# A minibinder on a helix-turn-helix regulator

The surface covered by the binder was mostly helical, with exposed aromatic and aliphatic side chains, scattered polar groups, and an adjoining loop that presented an arginine and a tryptophan. It belonged to a helix-turn-helix transcriptional regulator from Actinomycetes. All structures and binding effects described here were computed, and none were measured.

Target sequence: MAPENACPIAPVVDIVFSRWTTPILWALNEYGRLRFVELERRIATITPKVLTQRLRALERDGLVVRSYYAEVPPRVEYEISDLGRSLAPLFAAISEWSVNLDKVEKARHDYDTKKRGRAPRA

Starting minibinder, 63 residues: SSSFSKSEFAALMYLLYRALERLLERHNRRAARDGDGDEDADDFAADLRAMLSFMREILRRLR

The binder met this surface with an N-terminal loop and two helices. Each step introduced one or two mutations into the baseline, meaning the best design up to that point.

## The contact faces of the two helices

In step 1, modeling suggested that Leu15Glu greatly loosened binding. Leu15, on the binder's first helix, had rested against target Ile94 and Leu101, and the variant could not be placed with confidence. A carboxylate probably paid too much to shed its water beside these hydrocarbon side chains. Leucine stayed.

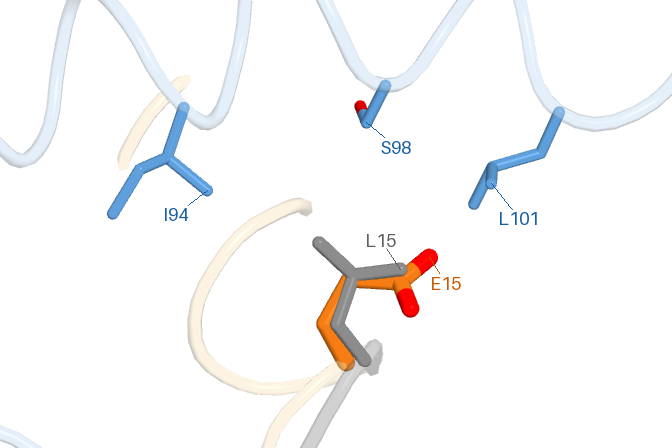
Leu15Glu, overlaid on the earlier pose near target Ile94, Ser98 and Leu101, with the old side chain gray, the new one orange and target residues blue. Only one of the repeated predictions is pictured each time, with dashes for its possible hydrogen bonds; the text counts only contacts that most of the models share.

In step 2, Phe54Trp made predicted binding about the same. On the second helix, either ring lay against target Pro23, Trp26, Ile43 and Thr45, and the indole added a hydrogen bond to the backbone of target Arg42. The site apparently had room for a larger aromatic, but the extra bond brought no clear benefit, and the mutation was dropped.

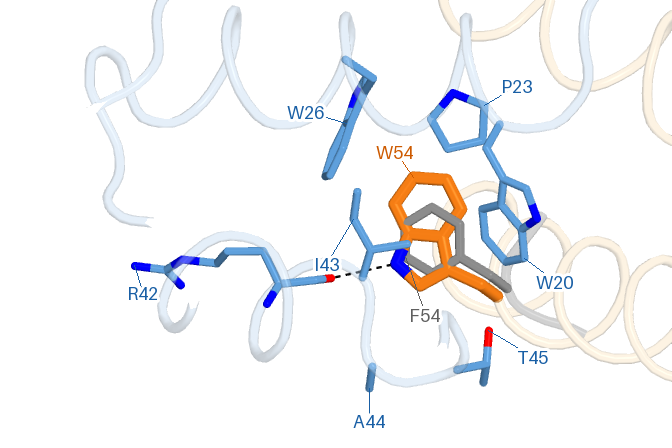
Phe54Trp among target Pro23, Trp26, Arg42, Ile43 and Thr45.

The binder with Phe9Pro, in step 3, was predicted to fall far below the baseline. Phe9 had reached from the first helix to target Thr22, Leu25, Trp26, Asn29 and Phe91, and no reliable complex emerged with proline. Proline lacks both the aromatic surface and the backbone NH used in helical hydrogen bonding, so lost packing and a distorted helix were both plausible causes.

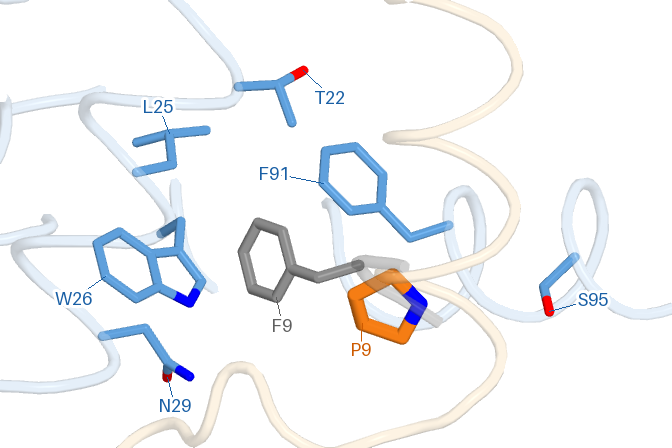
Phe9Pro, superimposed on the earlier pose beside target Thr22, Leu25, Trp26 and Phe91.

In step 4, Ala50Leu/Phe54Glu was predicted to strongly disfavor complex formation. Binder Ala50 had sat against target Trp20 and Thr45, with a backbone hydrogen bond to the latter, one helical turn from binder Phe54. The variant's placement was uncertain. Leucine may have crowded a tight spot, or glutamate may have put charge on a largely nonpolar patch, but the pair did not separate these explanations.

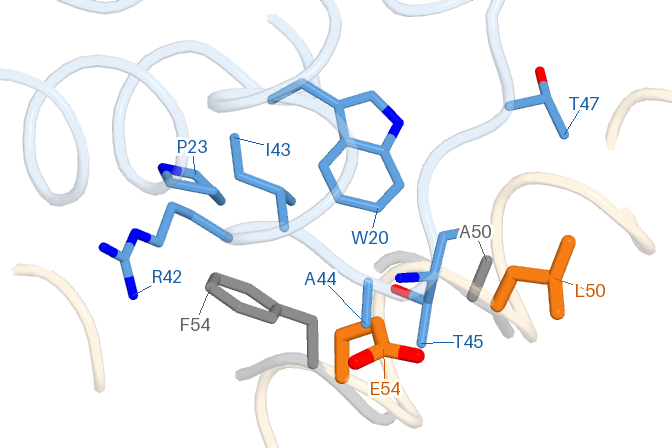
Ala50Leu/Phe54Glu, overlaid on the earlier pose near target Trp20, Pro23, Ile43 and Thr45.

In step 5, the modeled complex suggested that Leu16Glu/Phe54Tyr tightened binding, and this design became the baseline. On the first helix, Leu16 had touched target Phe17, whereas Glu16 lay against target Thr22 and hydrogen-bonded to it. Binder Tyr54 kept a ring on target Pro23 and Ile43 but no longer met Trp26 or Thr45. Elsewhere, binder Phe4 lost its backbone hydrogen bond to target Asn29, binder Phe9 drew away from that residue, and binder Leu12 left target Thr22.

A polar partner for the threonine was a plausible source of the gain, although neither mutation was tried alone and neither could take the credit.

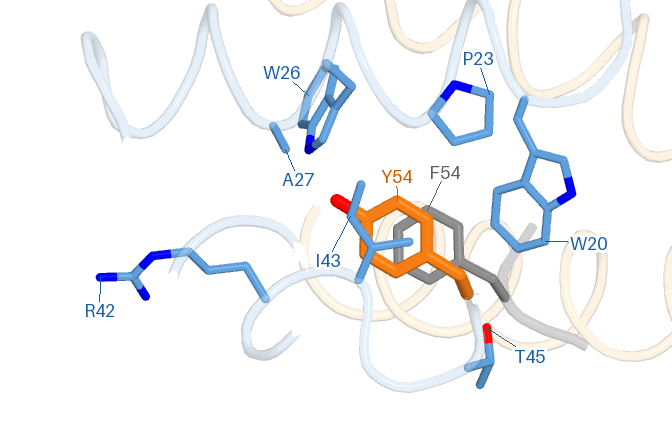
Phe54Tyr beside target Pro23, Trp26, Ile43 and Thr45.

In step 6, Leu15Phe/Met51Lys made predicted binding much weaker. Binder Leu15 had by then settled against target Ser98, while Met51, on the second helix, covered target Arg19, Trp20 and Pro23. The variant had no dependable binding arrangement. Lysine would have brought positive charge close to the arginine, though the bulkier ring at binder position 15 could also have interfered.

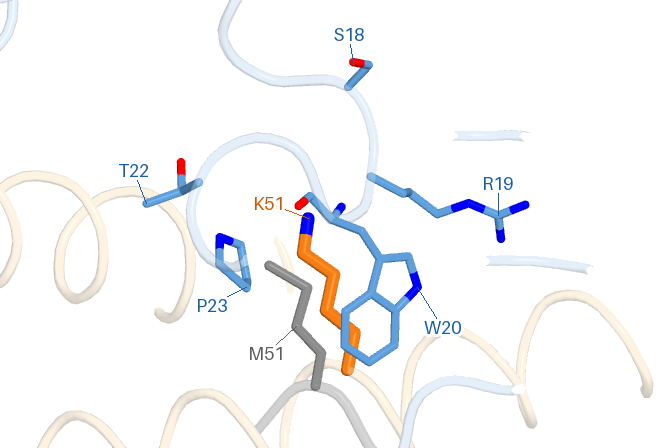
Met51Lys near target Arg19, Trp20 and Pro23.

In step 7, the binder with Ile58Met roughly matched the baseline in predicted binding. Both side chains reached target Trp26 from late in the second helix, although binder Leu12 lost touch with target Ile94 in the variant. The tryptophan seemed to accept either a branched or a flexible nonpolar partner. Isoleucine was retained.

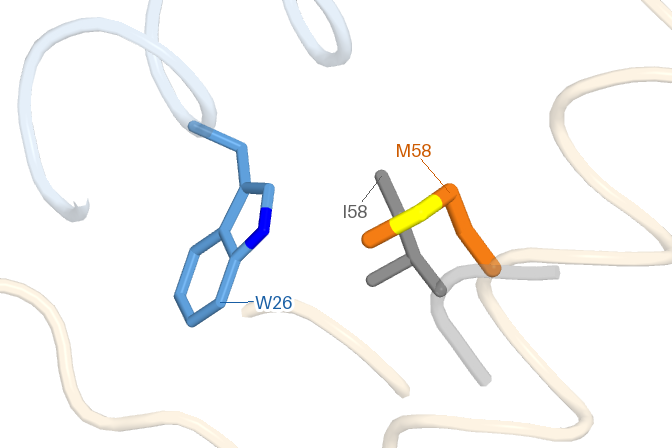
Ile58Met next to target Trp26.

## The N-terminal loop and the helical packing beyond it

In step 8, Ser3Ile/Glu16Asn likely disfavored complex formation, according to the prediction. In the binder's loop, Ser3 had only grazed target Ala88, whereas Ile3 leaned on target Ile80 and Arg85 and made a backbone hydrogen bond to Asn29. Binder Ser2 and Phe4 also bonded to that asparagine, and binder Asn16 touched target Phe17 while keeping the bond to Thr22.

Against these gains, binder Lys6 left target Trp26, and binder Met51 left target Pro23. The contacts did not clearly explain the decline, and the pair was discarded.

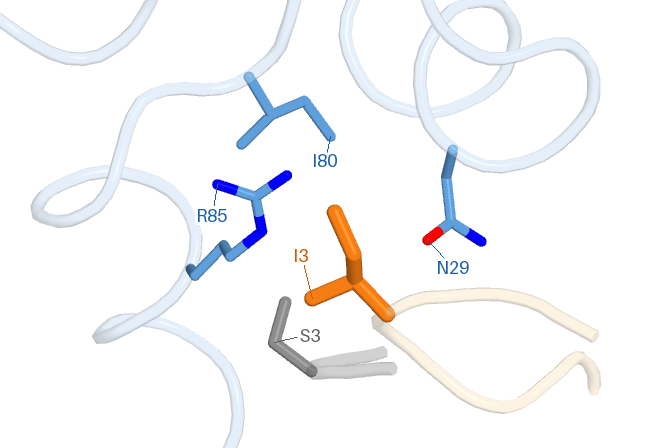
Ser3Ile with target Asn29, Ile80 and Arg85.

For step 9, modeling suggested that Ala11Lys/Tyr54Leu loosened binding severely. Ala11, on the first helix, had fitted against target Ser95, and binder Tyr54 against target Pro23 and Ile43. No convincing pose was found for the variant. Lysine may have been too long for its site, or leucine a poor substitute for a flat ring. As in step 4, the loss of that ring was confounded by another mutation.

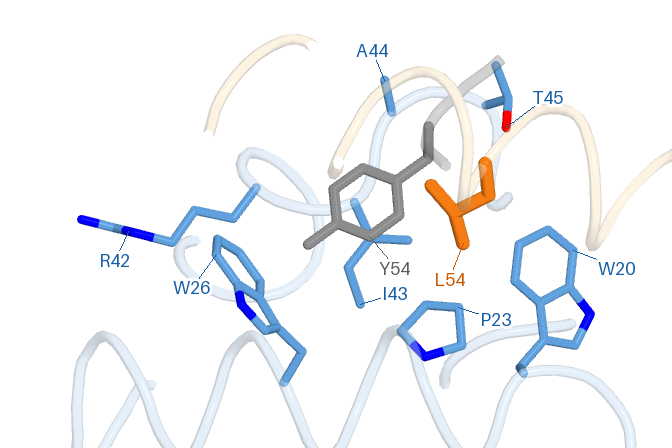
Tyr54Leu among target Pro23, Trp26, Ile43 and Thr45.

In step 10, Phe4Trp/Phe9Ile made computed binding weaker. The binder's Phe4 had nestled among target Asn29, Gly84, Arg85, Leu87, Ala88 and Phe91. Tryptophan sat differently, reaching target Leu25, Trp26 and Ile80 and hydrogen-bonding to the Arg85 backbone. Binder Ile9 kept only target Trp26, giving up Thr22, Leu25 and Phe91. The larger loop residue perhaps could not make up for the smaller helix residue, though either might have been harmful.

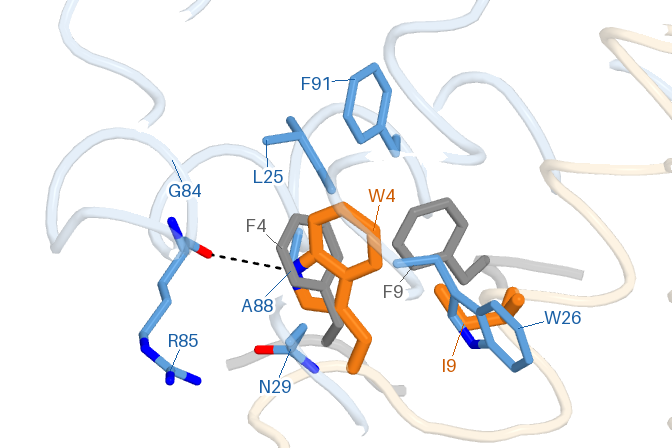
Phe4Trp/Phe9Ile with target Leu25, Trp26, Asn29, Arg85 and Phe91.

The binder with Leu12Phe/Ile58Val, in step 11, was predicted to be about level with the baseline and was not adopted. On the first helix, Phe12 preserved leucine's contacts with target Phe17, Phe91, Ile94 and Ser95 and extended to Val16. Binder Val58 still met target Trp26. Both sites appeared tolerant of nonpolar replacements, unless a gain and a loss had canceled.

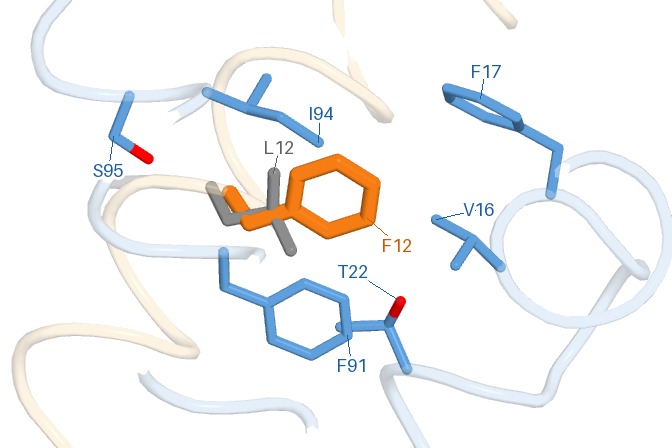
Leu12Phe among target Val16, Phe17, Phe91 and Ile94.

In step 12, Glu16Lys was predicted to disfavor complex formation. The lysine still hydrogen-bonded to target Thr22, touched Phe17, and added bonds to the target backbone at Val16 and Ser18, while binder Met51 lost target Pro23. That lost packing, or positive charge near the loop bearing target Arg19, may have outweighed the new bonds. Glutamate stayed.

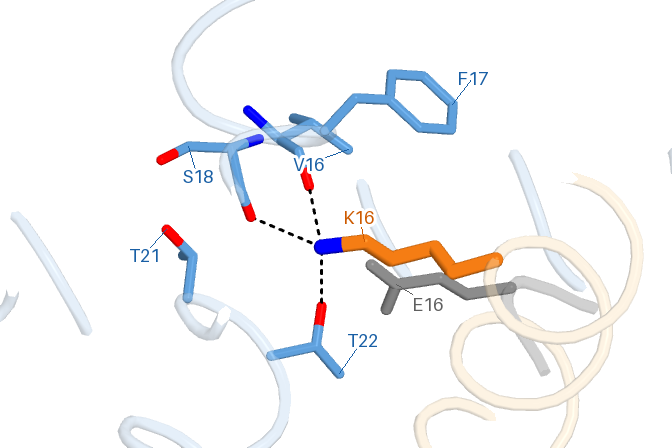
Glu16Lys beside target Val16, Phe17, Ser18 and Thr22.

In step 13, the modeled complex suggested that Phe4Gln loosened binding by a wide margin. Glutamine found no lasting partner where the ring had lain between target Asn29, Leu87, Ala88 and Phe91. The binder shifted, with its Phe9 exchanging target Thr22 for Ala88 and its Lys6 leaving target Trp26. This single mutation implied that the loop's phenylalanine served as a hydrophobic anchor.

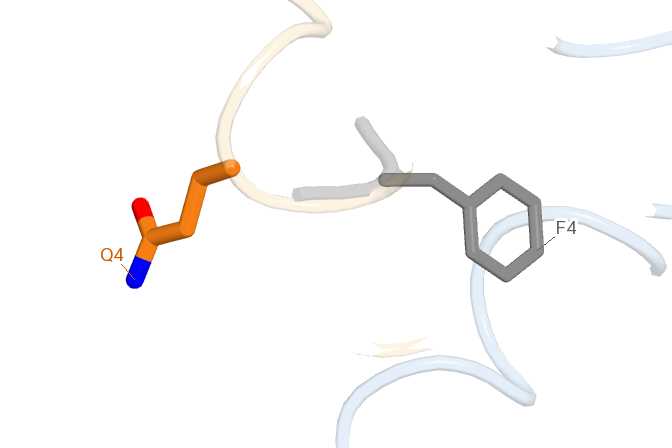
Phe4Gln, with the earlier binder superimposed on the new pose and no target residue near enough to draw.

## Around the target's Arg19 loop and the interface rim

In step 14, Phe44Glu made predicted binding stronger and was carried into the baseline. Phe44, on the second helix, had leaned on target Arg19, whereas Glu44 engaged it through a backbone hydrogen bond. Binder Ala10 also came into contact with target Trp26. An acidic side chain plausibly suited the arginine's surroundings better than a phenyl ring, although Glu44 formed no salt bridge in the model.

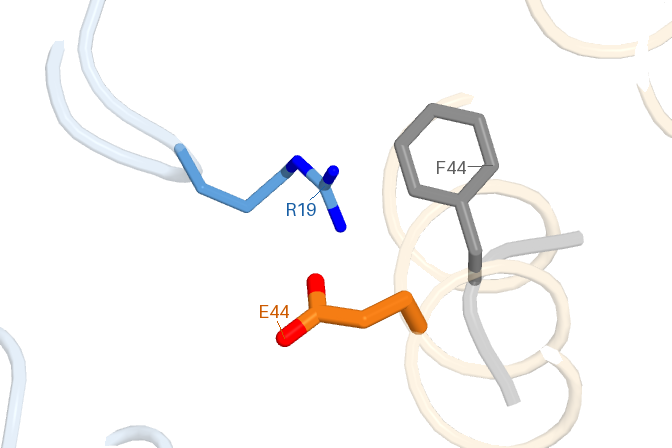
Phe44Glu next to target Arg19.

In step 15, the binder with Lys6Arg was computed to roughly match the new baseline. Arginine preserved the salt bridge from the start of the first helix to target Glu30, resting against that residue instead of target Trp26. Either positive side chain seemed adequate, and lysine remained.

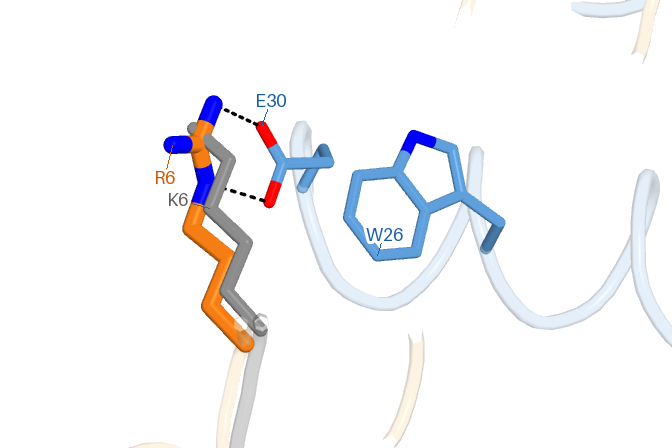
Lys6Arg with target Trp26 and Glu30.

In step 16, Glu8Asp/Met51Phe was expected from the model to disfavor complex formation. On the first helix, Asp8 kept target Ala92 and Ser95, adding contact with Phe91 and a hydrogen bond to the serine. Binder Phe51 met target Arg19, Trp20 and Pro23, just as methionine had. However, binder Glu44 lost its bond to target Arg19, and binder Ala10 and Glu16 lost packing against target Trp26 and Thr22, respectively. The pair seemed to have disturbed the wider fit and was not kept.

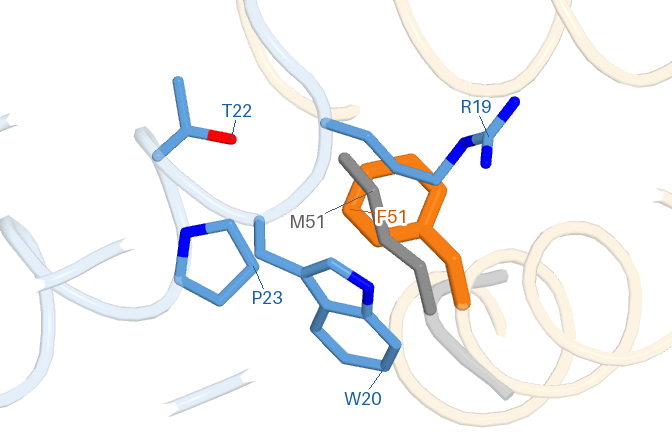
Met51Phe in the double mutant, near target Arg19, Trp20, Thr22 and Pro23.

In step 17, modeling suggested that Met51Phe alone greatly loosened binding. The ring again had methionine's neighbors. Despite some gains elsewhere, binder Lys6 lost its salt bridge to target Glu30, and binder Phe9 and Ala10 parted from target Thr22 and Trp26, respectively. A rigid ring probably could not settle where flexible methionine had without displacing other parts of the binder. By comparison, Glu8Asp appeared to have softened this penalty in step 16, although it was never tried alone.

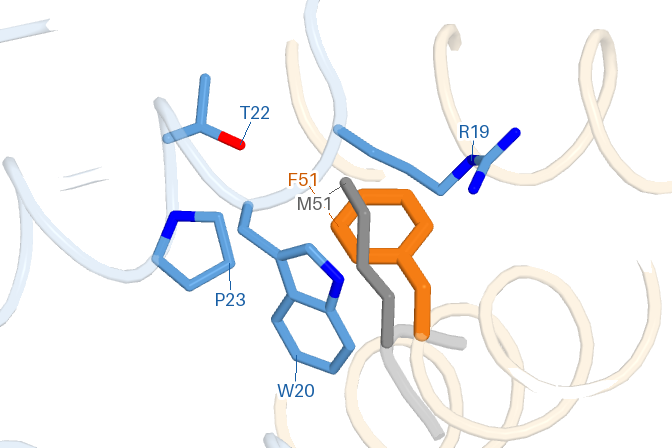
Met51Phe alone, near target Arg19, Trp20, Thr22 and Pro23.

In step 18, Ser2Pro made no appreciable difference to predicted binding and was left out. The binder's serine had only brushed target Arg85, while proline rested on target Pro89, and binder Phe4 regained target Gly84. This end of the loop apparently contributed little with either residue.

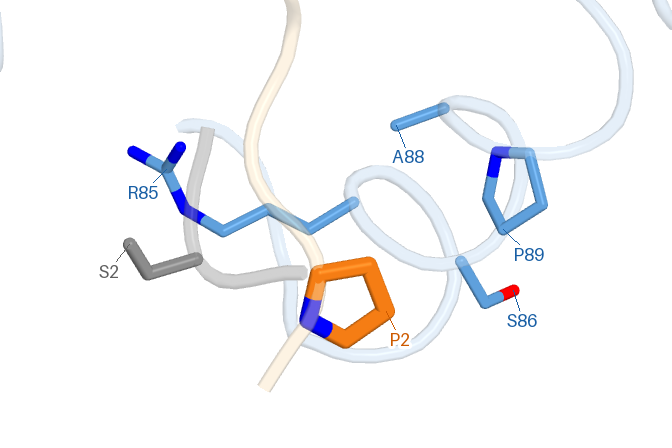
Ser2Pro beside target Arg85, Ala88 and Pro89.

## The interface as a whole

The best design came from step 14 and carried Leu16Glu/Phe44Glu/Phe54Tyr. Its predicted binding was far better than that of the starting design, and its interface was modeled with confidence.

Final sequence: SSSFSKSEFAALMYLEYRALERLLERHNRRAARDGDGDEDADDEAADLRAMLSYMREILRRLR

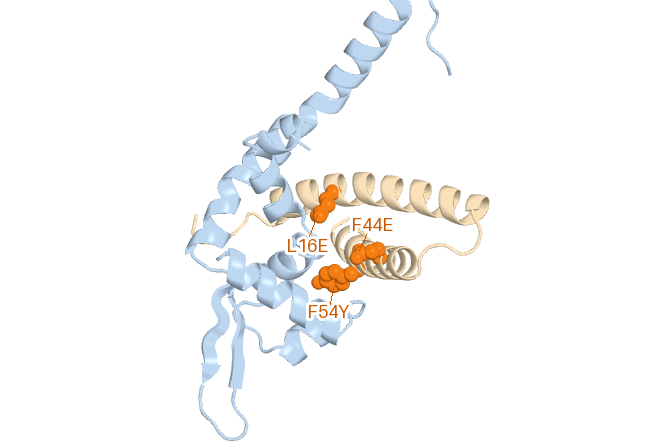
The final complex, with the target pale blue, the binder pale orange and the side chains changed by Leu16Glu/Phe44Glu/Phe54Tyr as orange spheres.

The predictions favored a nonpolar core built on binder Phe4 and Phe9, both against target Phe91, along with binder Leu15 and a flexible Met51 over target Arg19, Trp20 and Pro23. Binder position 54 did well with aromatic rings, while positions 12 and 58 accepted the nonpolar alternatives tried.

Around that core, they favored binder glutamates at position 44, near target Arg19, and at position 16, by target Thr22, though the latter arrived together with Tyr54. Lysine or arginine at binder position 6 paired with target Glu30. Binder Asp47 linked target Arg19 and Trp20 but was never varied.

The predictions argued against glutamine at binder position 4, proline at 9, glutamate at 15, lysine at 16 and phenylalanine at 51. Paired mutations also cast doubt on lysine at 51 and on removing the ring at 54. Added hydrogen bonds alone were a poor guide: the favored designs preserved the nonpolar core and matched the polar groups around it.